Designing a Nanobody Against a Holliday Junction Resolvase

The target is a Holliday junction resolvase, an enzyme that cuts four-way DNA junctions, or possibly one domain of it.

Target sequence: MKTKYKGYRVERKIKQNLEREGWIVVRAGGSFGKADLVCIKKGVCVFFQVKSTRKDKIYYKGYMGKMLEGFPFYVVVDFGYGDIEVFEPANVLEKGKGENFEEFIRKFC

Starting nanobody (VHH): QVQLQESGGGLVQAGGSLRLSCAASGNISDIIFMGWYRQAPGKEREFVAAIMIGGITGYADSVKGRFTISRDNAKNTVYLQMNSLKPEDTAVYYCASDFKEYWGQGTQVTVSS

Computed backbone of the complex, before any changes:
């Protein structure tokens, strides 16, 4: 599998988790190189950049703004073994320092 | 596939109001995002406001509390109500859909002191 397809599988996993919790999820490809997903639920719209690693941290080099096109922007990191965490953009995103992904997406019920 | 037509621009005194319209036509059933952007002379185009499928809205900090975006689904038209206008709001205002894939022609808004 090529690196592009590996990243696509992680995005698909995140998308499926969101959809299971009642979110509408659209890929933000094309004109939006800054985010991977647009996620919409009951009065909320957020942008996600999706990353994955097996290490305890990621040195994030992407978009650093807290807002994108008027909506909140977050980085979602899949650390493996069921550990998916949500971060505001920062230079270093450390395992255990983010918000639990499932708790994050459920708080908008 | 999507055509956007803006209207409602003009000259207005500071403190005044204008309402911009963006009518969408063509293959509109899949539109997820409609937004307003503006460009002042010598500046880069900047985001102003957006409305998503489901009616969720977002605004640039510089216009929050003064501008309101809304949608009339029966007319496939998005509006930007601009209140408490300031000279720094002077720009060409552009409507865009589906994350900037489709653009209107622009409408000039001029706010005088």
């Amino acid at each position: 599998m090529k690196t592009k397809y590996k990243g696509y599988r992680v995005e698909r996993k995140i998308k499926q988790n969101l959809e299971r919790e009642g979110w509408i999820v659209v890929r933000a490809g094309g004109s939006f190189g800054k985010a991977d997903l647009v996620c919409i639920k009951k009065g909320v719209c957020v942008f996600f950049q999706v990353k994955s690693t097996r290490k305890d941290k990621i040195y994030y080099k992407g978009y650093m703004g807290k807002m994108l096109e008027g909506f909140p922007f977050y980085v979602v990191v899949d650390f493996g073994y069921g550990d998916i965490e949500v971060f505001e953009p920062a230079n270093v995103l450390e395992k255990g320092k983010g918000e639990n992904f499932e708790e994050f997406i459920r708080k908008f019920c | 596939q999507v055509q956007l037509q803006e209207s409602g621009g003009g000259l207005v005194q500071a403190g005044g109001s204008l309402r911009l319209s963006c009518a969408a036509s063509g293959n509109i059933s899949d539109i997820i995002f409609m937004g307003w952007y503006r460009q002042a002379p010598g500046k880069e185009r900047e985001f102003v406001a957006a409305i998503m499928i489901g009616g969720i809205t977002g605004y640039a900090d510089s216009v929050k509390g003064r501008f309101t975006i809304s949608r009339d689904n029966a007319k496939n038209t998005v509006y930007l109500q601009m209140n408490s206008l300031k000279p720094e709001d002077t720009a060409v205002y552009y409507c865009a859909s589906d994350f900037k894939e489709y653009w209107g022609q622009g409408t000039q808004v001029t706010v005088s002191s």

The target site comprises strand residues such as Ile24, Val26, Val38, Ile40 and Cys45, the helical Ser31 and Phe32, and neighboring loops, including Glu69 to Phe71. Numbering is sequential along each chain and follows no antibody scheme. All structures and changes in binding described here are computed, not measured. Each mutant is made from the best design so far, called the parent, and every substitution is in the binder.

1. I56Y+T57F places two aromatic rings in CDR2 of the starting design, which has no reliable pose from which to read contacts. For this mutant, the interface with the target is predicted to be weaker. Its placement is also uncertain, so no structural cause can be given, and the parent stays.

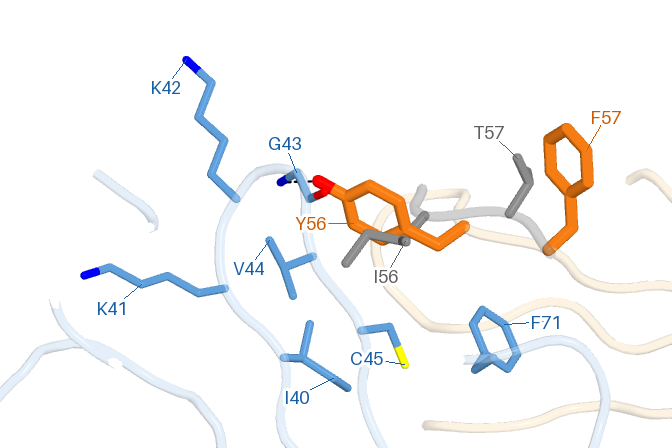
I56Y+T57F near target Ile40, Val44 and Phe71, with old side chains in gray, new ones in orange and target residues in blue. Each close-up shows one of several predicted models, with close polar atoms joined by dashes; the discussion ignores those that don't recur across predictions.

2. F99V exchanges a CDR3 ring, whose contacts are unknown, for a small branched side chain. What it produces is weaker predicted binding. The mutant has no dependable pose to explain this, and Phe99 is retained.

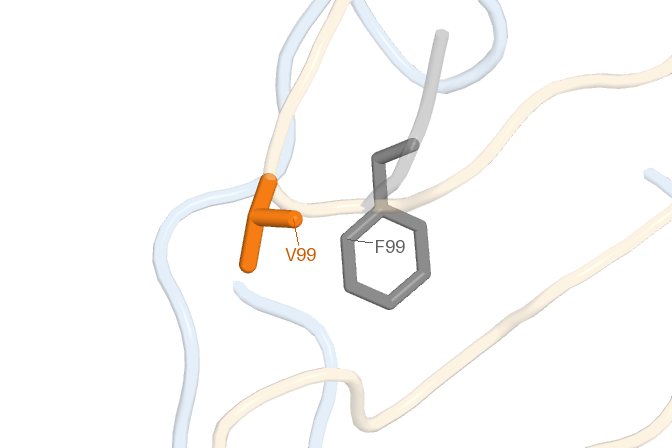
F99V with the old binder laid onto the new pose and no target residue close enough to draw.

3. A50P+I56T introduces a proline and a polar side chain into CDR2, again with no known contacts to go by. Association with the target is predicted to be disfavored relative to the parent. Proline restricts the backbone and threonine is less hydrophobic than isoleucine, but without a settled pose neither can be blamed. Both are dropped.

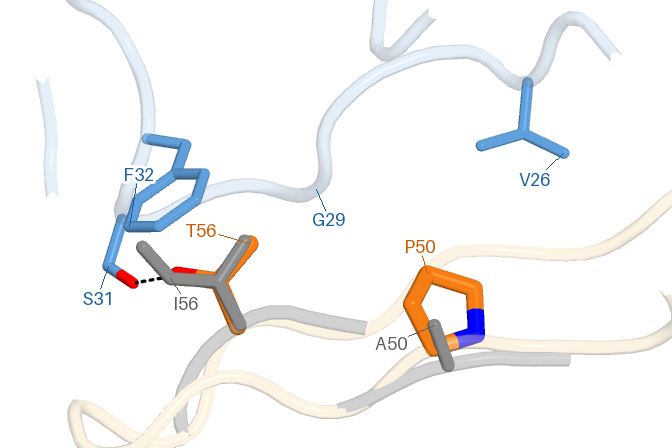
A50P+I56T with the old binder laid onto the new pose, near target Val26, Ser31 and Phe32.

4. M52V shortens a flexible CDR2 side chain that has no established partners. Of the two, parent and mutant, the better predicted binder is the mutant. A credible pose now appears, with Val52 against target Ile40, Cys45 and Phe71. A compact, rigid side chain probably suits this nonpolar cluster, and the mutant becomes the parent.

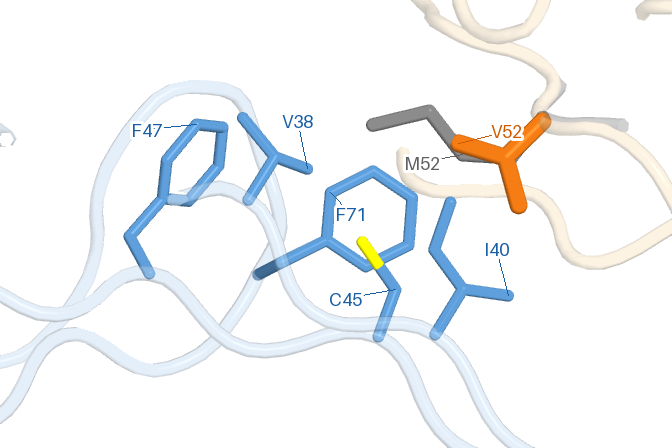
M52V among target Val38, Ile40, Cys45 and Phe71.

5. D98N+F99T alters CDR3, where Asp98 has no consistent partner and Phe99 rests on target Val26. The modelled interface is weaker, and the pose becomes uncertain. Loss of the ring's nonpolar surface is a plausible cause, although the removal of a charge may contribute. The parent is kept.

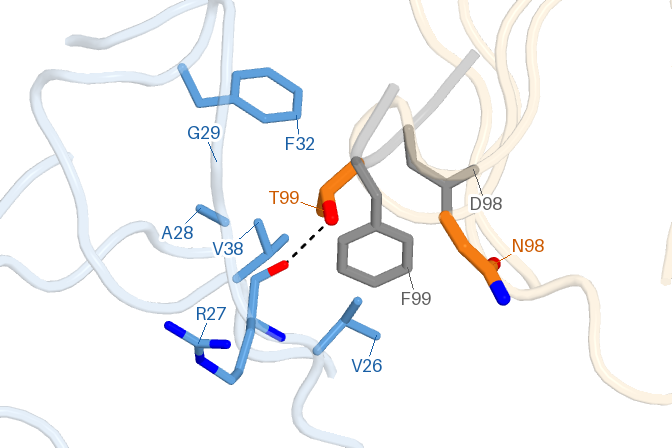
D98N+F99T near target Val26, Ala28, Phe32 and Val38.

6. F33V+A50I+Y59S changes three binder residues: Phe33 in CDR1 lies against target Phe32 and Phe71, Ala50 meets target Phe71, and Tyr59 grazes target Gly70. The result is much weaker predicted binding, with no reliable pose. Lost aromatic packing at position 33 or crowding at position 50 could be responsible, but the effects cannot be separated. None is retained.

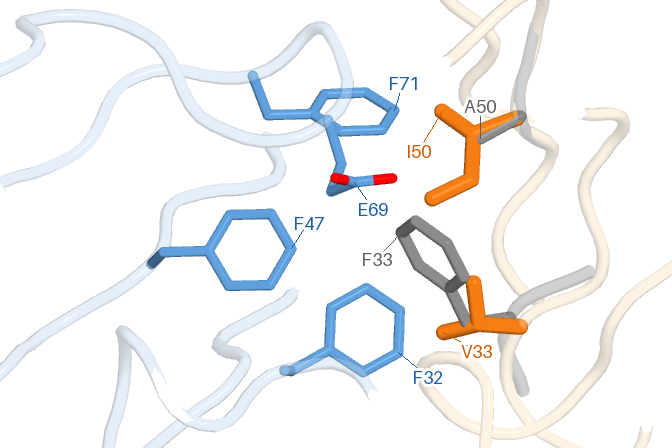
F33V and A50I with the mutant laid onto the parent's pose, beside target Phe32, Glu69 and Phe71.

7. I56V+Y59F trims two CDR2 side chains. Ile56 contacts target Gly43 and Val44, while Tyr59 only brushes target Gly70. For the binder carrying this pair, the computed association is favored over the parent's. Val56 keeps both contacts and adds target Phe71, whereas Phe59 remains peripheral. The smaller valine may seat more closely, though neither substitution is tested alone. Both are carried forward.

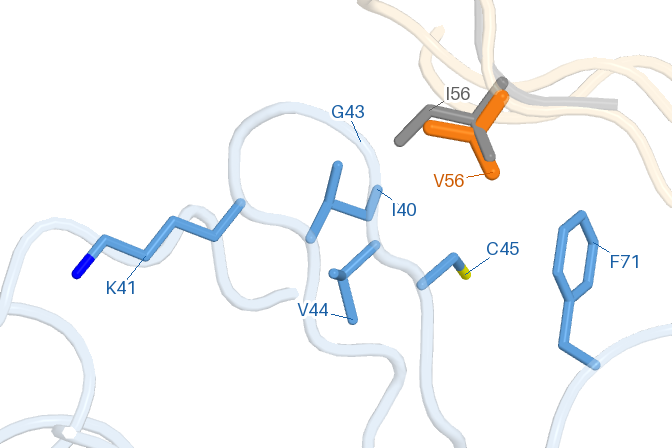
I56V beside target Gly43, Val44, Cys45 and Phe71.

8. V52I+F99Y adds a carbon to Val52, which sits against target Ile40, Cys45 and Phe71, and a hydroxyl to Phe99, now touching target Val38. The parent is by far the better predicted binder and stays. The mutant cannot be placed with confidence. Isoleucine may overfill a snug site, or the hydroxyl may be buried without a partner.

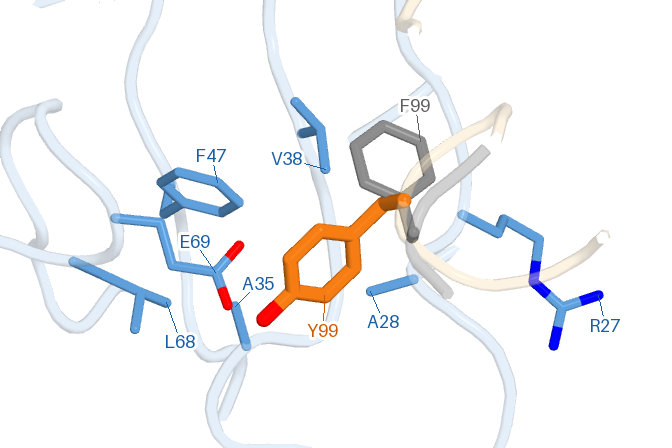
F99Y near target Ala28, Val38, Phe47 and Glu69.

9. G54L adds a side chain at a CDR2 position that makes no lasting contact. For this mutant, the interface is predicted to be stronger. Leu54 lies against target Ile24, Ile40 and Lys41, and binder Ile53 gains a contact with target Ile24. The leucine probably extends the hydrophobic patch over previously unused surface. This design is the new parent.

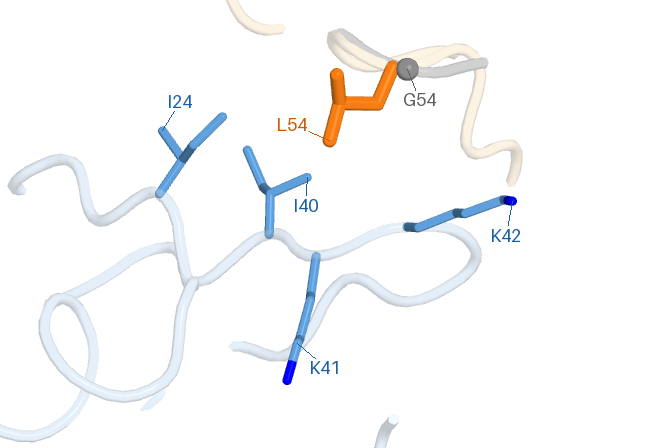
G54L beside target Ile24, Ile40, Lys41 and Lys42.

10. F99V is tested in the current parent, where Phe99 packs against target Phe32 and Val38 and its backbone hydrogen-bonds to target Ser31. It produces far weaker predicted binding and is discarded. Val99 touches only target Ala28, and binder Leu54 loses its contact with target Ile40. Valine seems too small to bridge the ring's partners, and the distant loss suggests that the binder shifts.

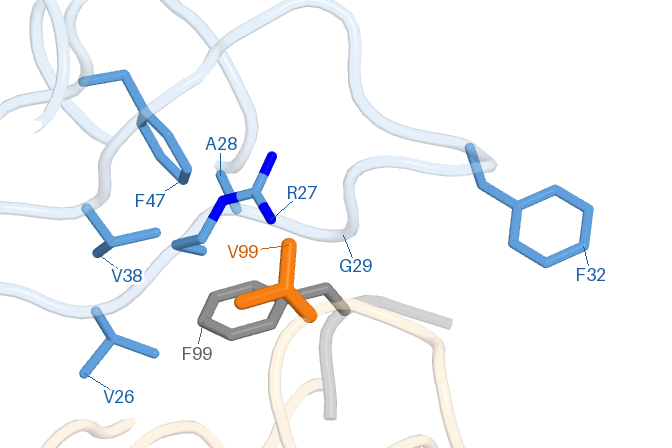
F99V near target Ala28, Phe32 and Val38.

11. I32K puts a positive charge in CDR1, where Ile32 packs against target Val26. Association is predicted to be strongly disfavored relative to the parent, which is retained. Lys32 still touches target Val26, so the contacts alone do not explain the result. One likely cost is drawing a charged group out of water beside a nonpolar surface.

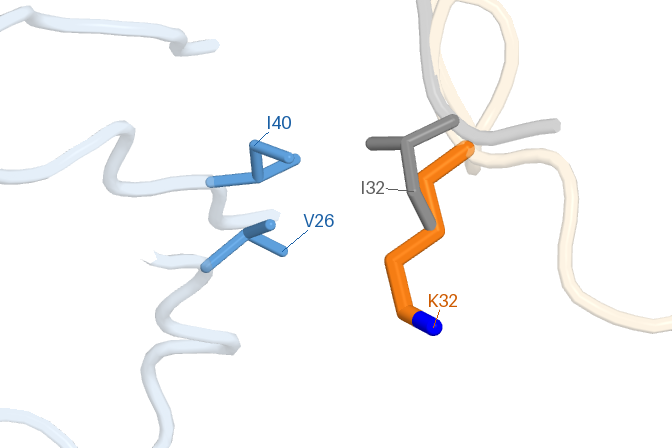
I32K beside target Val26 and Ile40.

12. I53G+L54I removes one CDR2 side chain and reshapes the next. Both old residues contact target Ile24 and Ile40, and Leu54 also reaches target Lys41. Of the two designs, the parent is expected to bind much better, and it stays. The mutant has no settled pose. Glycine gives up packing and loosens the loop, which may explain the loss, but a poor fit of Ile54 cannot be excluded.

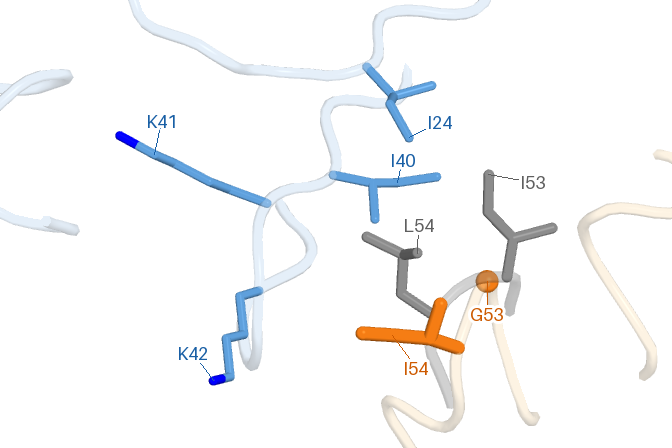
I53G+L54I near target Ile24, Ile40 and Lys41.

13. A50Y+T57Y enlarges two CDR2 residues at the margin of contact: Ala50 skims target Glu69 and Phe71, and Thr57 skims target Phe71. The modelled interface is far weaker, with no dependable pose, and the pair is rejected. Light contact need not mean spare room, and either ring might collide with this target loop.

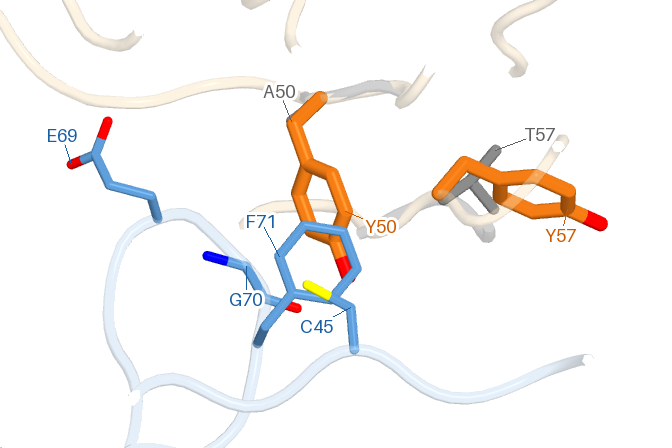
A50Y+T57Y with the mutant laid onto the parent's pose, near target Glu69, Gly70 and Phe71.

14. G58Q gives a polar side chain to a CDR2 glycine that lightly touches target Gly70 and Phe71. What follows is much weaker predicted binding and an uncertain pose. Glycine may be needed for close approach to the target loop, or for a backbone shape that glutamine adopts less easily. Gly58 is kept.

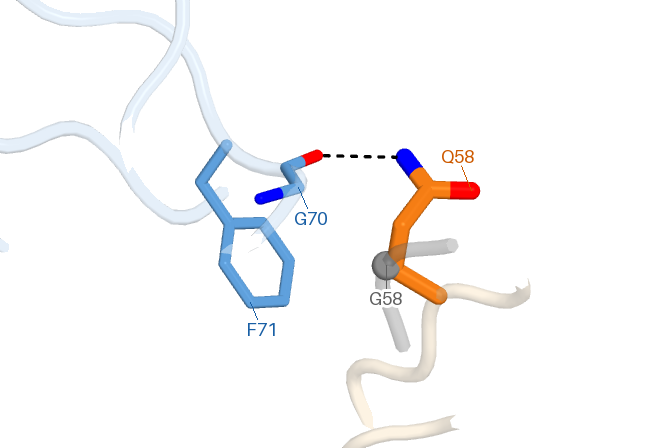
G58Q beside target Gly70 and Phe71.

15. A50E+E101T adds an acid to CDR2 and removes one from CDR3. Ala50 just reaches target Glu69 and Phe71, and Glu101 just reaches target Ser31. The computed association is heavily disfavored relative to the parent, and no reliable pose remains. Glu50 could crowd or repel target Glu69, although the second substitution may share the blame. Neither is carried forward.

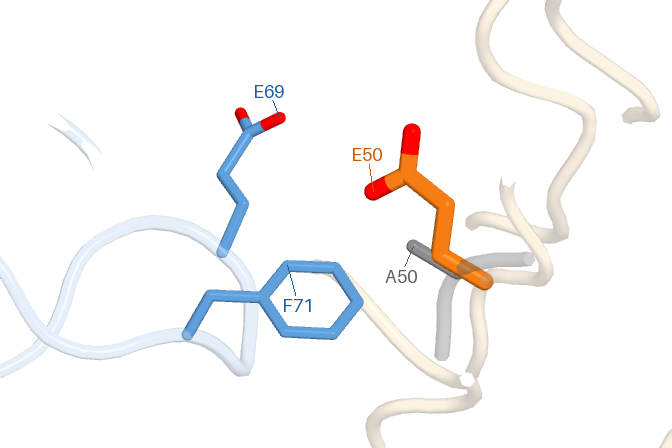
A50E beside target Glu69 and Phe71.

16. K100W replaces a CDR3 lysine that lies against target Phe32 and forms a salt bridge with target Glu69. The better predicted binder, by a wide margin, is the parent, so Lys100 stays. Trp100 contacts target Ser31, Phe32 and Glu69 but cannot pair with the negative charge. The added packing apparently fails to replace the salt bridge.

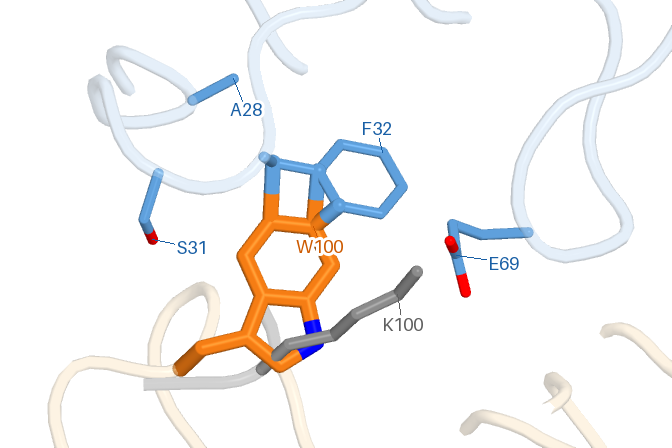
K100W near target Ser31, Phe32 and Glu69.

17. I32V+I53L+F99W touches all three CDRs. Ile32 contacts target Val26, and Ile53 contacts target Ile24 and Ile40. Phe99 packs against target Phe32 and Val38, with a backbone hydrogen bond to target Ser31. For this mutant, the interface is predicted to be stronger. Val32 keeps its partner, while Leu53 keeps only target Ile40. Trp99 loses the hydrogen bond but spans target Ala28, Gly29, Phe32 and Val38. Its broader ring may supply the gain, though no mutant isolates it. All three are retained.

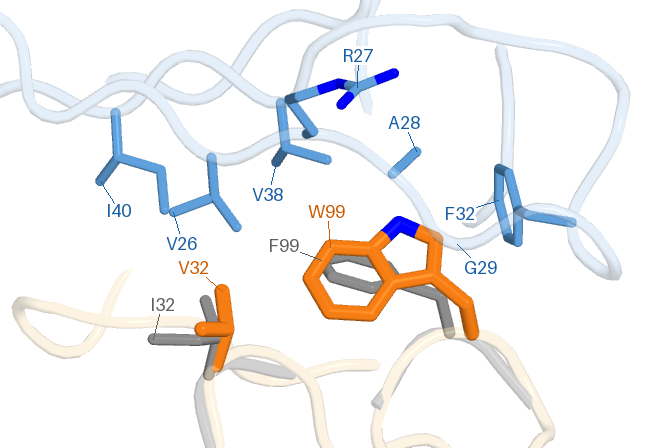
I32V and F99W among target Val26, Ala28, Gly29, Phe32 and Val38.

The best design overall is mutant 17, which differs from the start by I32V+M52V+I53L+G54L+I56V+Y59F+F99W. It is predicted to bind far better than the starting nanobody, and its interface is modelled with confidence.

Final sequence: QVQLQESGGGLVQAGGSLRLSCAASGNISDIVFMGWYRQAPGKEREFVAAIVLLGVTGFADSVKGRFTISRDNAKNTVYLQMNSLKPEDTAVYYCASDWKEYWGQGTQVTVSS

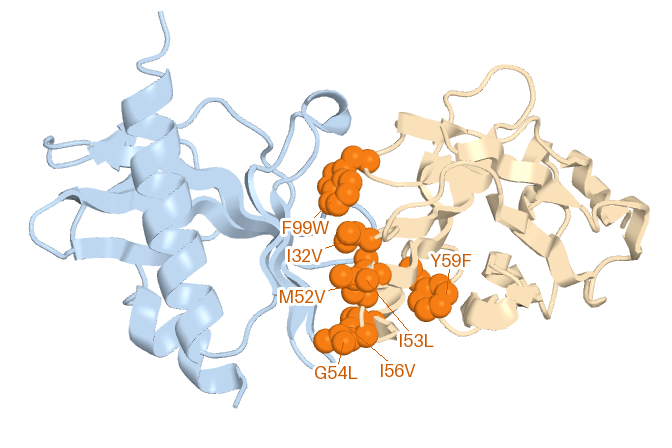
The whole final complex, with the target in pale blue, the binder in pale orange and side chains that differ from the start as orange spheres.

The predictions favor a binder that covers the target's nonpolar strands with aliphatic side chains from CDR2. Valines at binder positions 52 and 56 both meet target Cys45 and Phe71, while leucines at 53 and 54 cover target Ile40, with Leu54 extending to target Ile24. Of these, only Val52 and Leu54 are supported by single substitutions. Binder position 32 favors an uncharged, nonpolar side chain against target Val26, and position 99 favors a large ring, phenylalanine or tryptophan, against target Phe32 and Val38.

Target Glu69 is the polar focus of the modelled interface. It takes a salt bridge from binder Lys100 and a hydrogen bond from framework Tyr37, with binder Phe33 and Phe47 packed alongside.

The predictions argue against lysine at binder position 32, a small side chain at 99, replacing Lys100 with a neutral ring, and giving up Gly58. They also favor keeping Ala50 and Phe33 and avoiding rings at 57, although that evidence comes only from combined substitutions.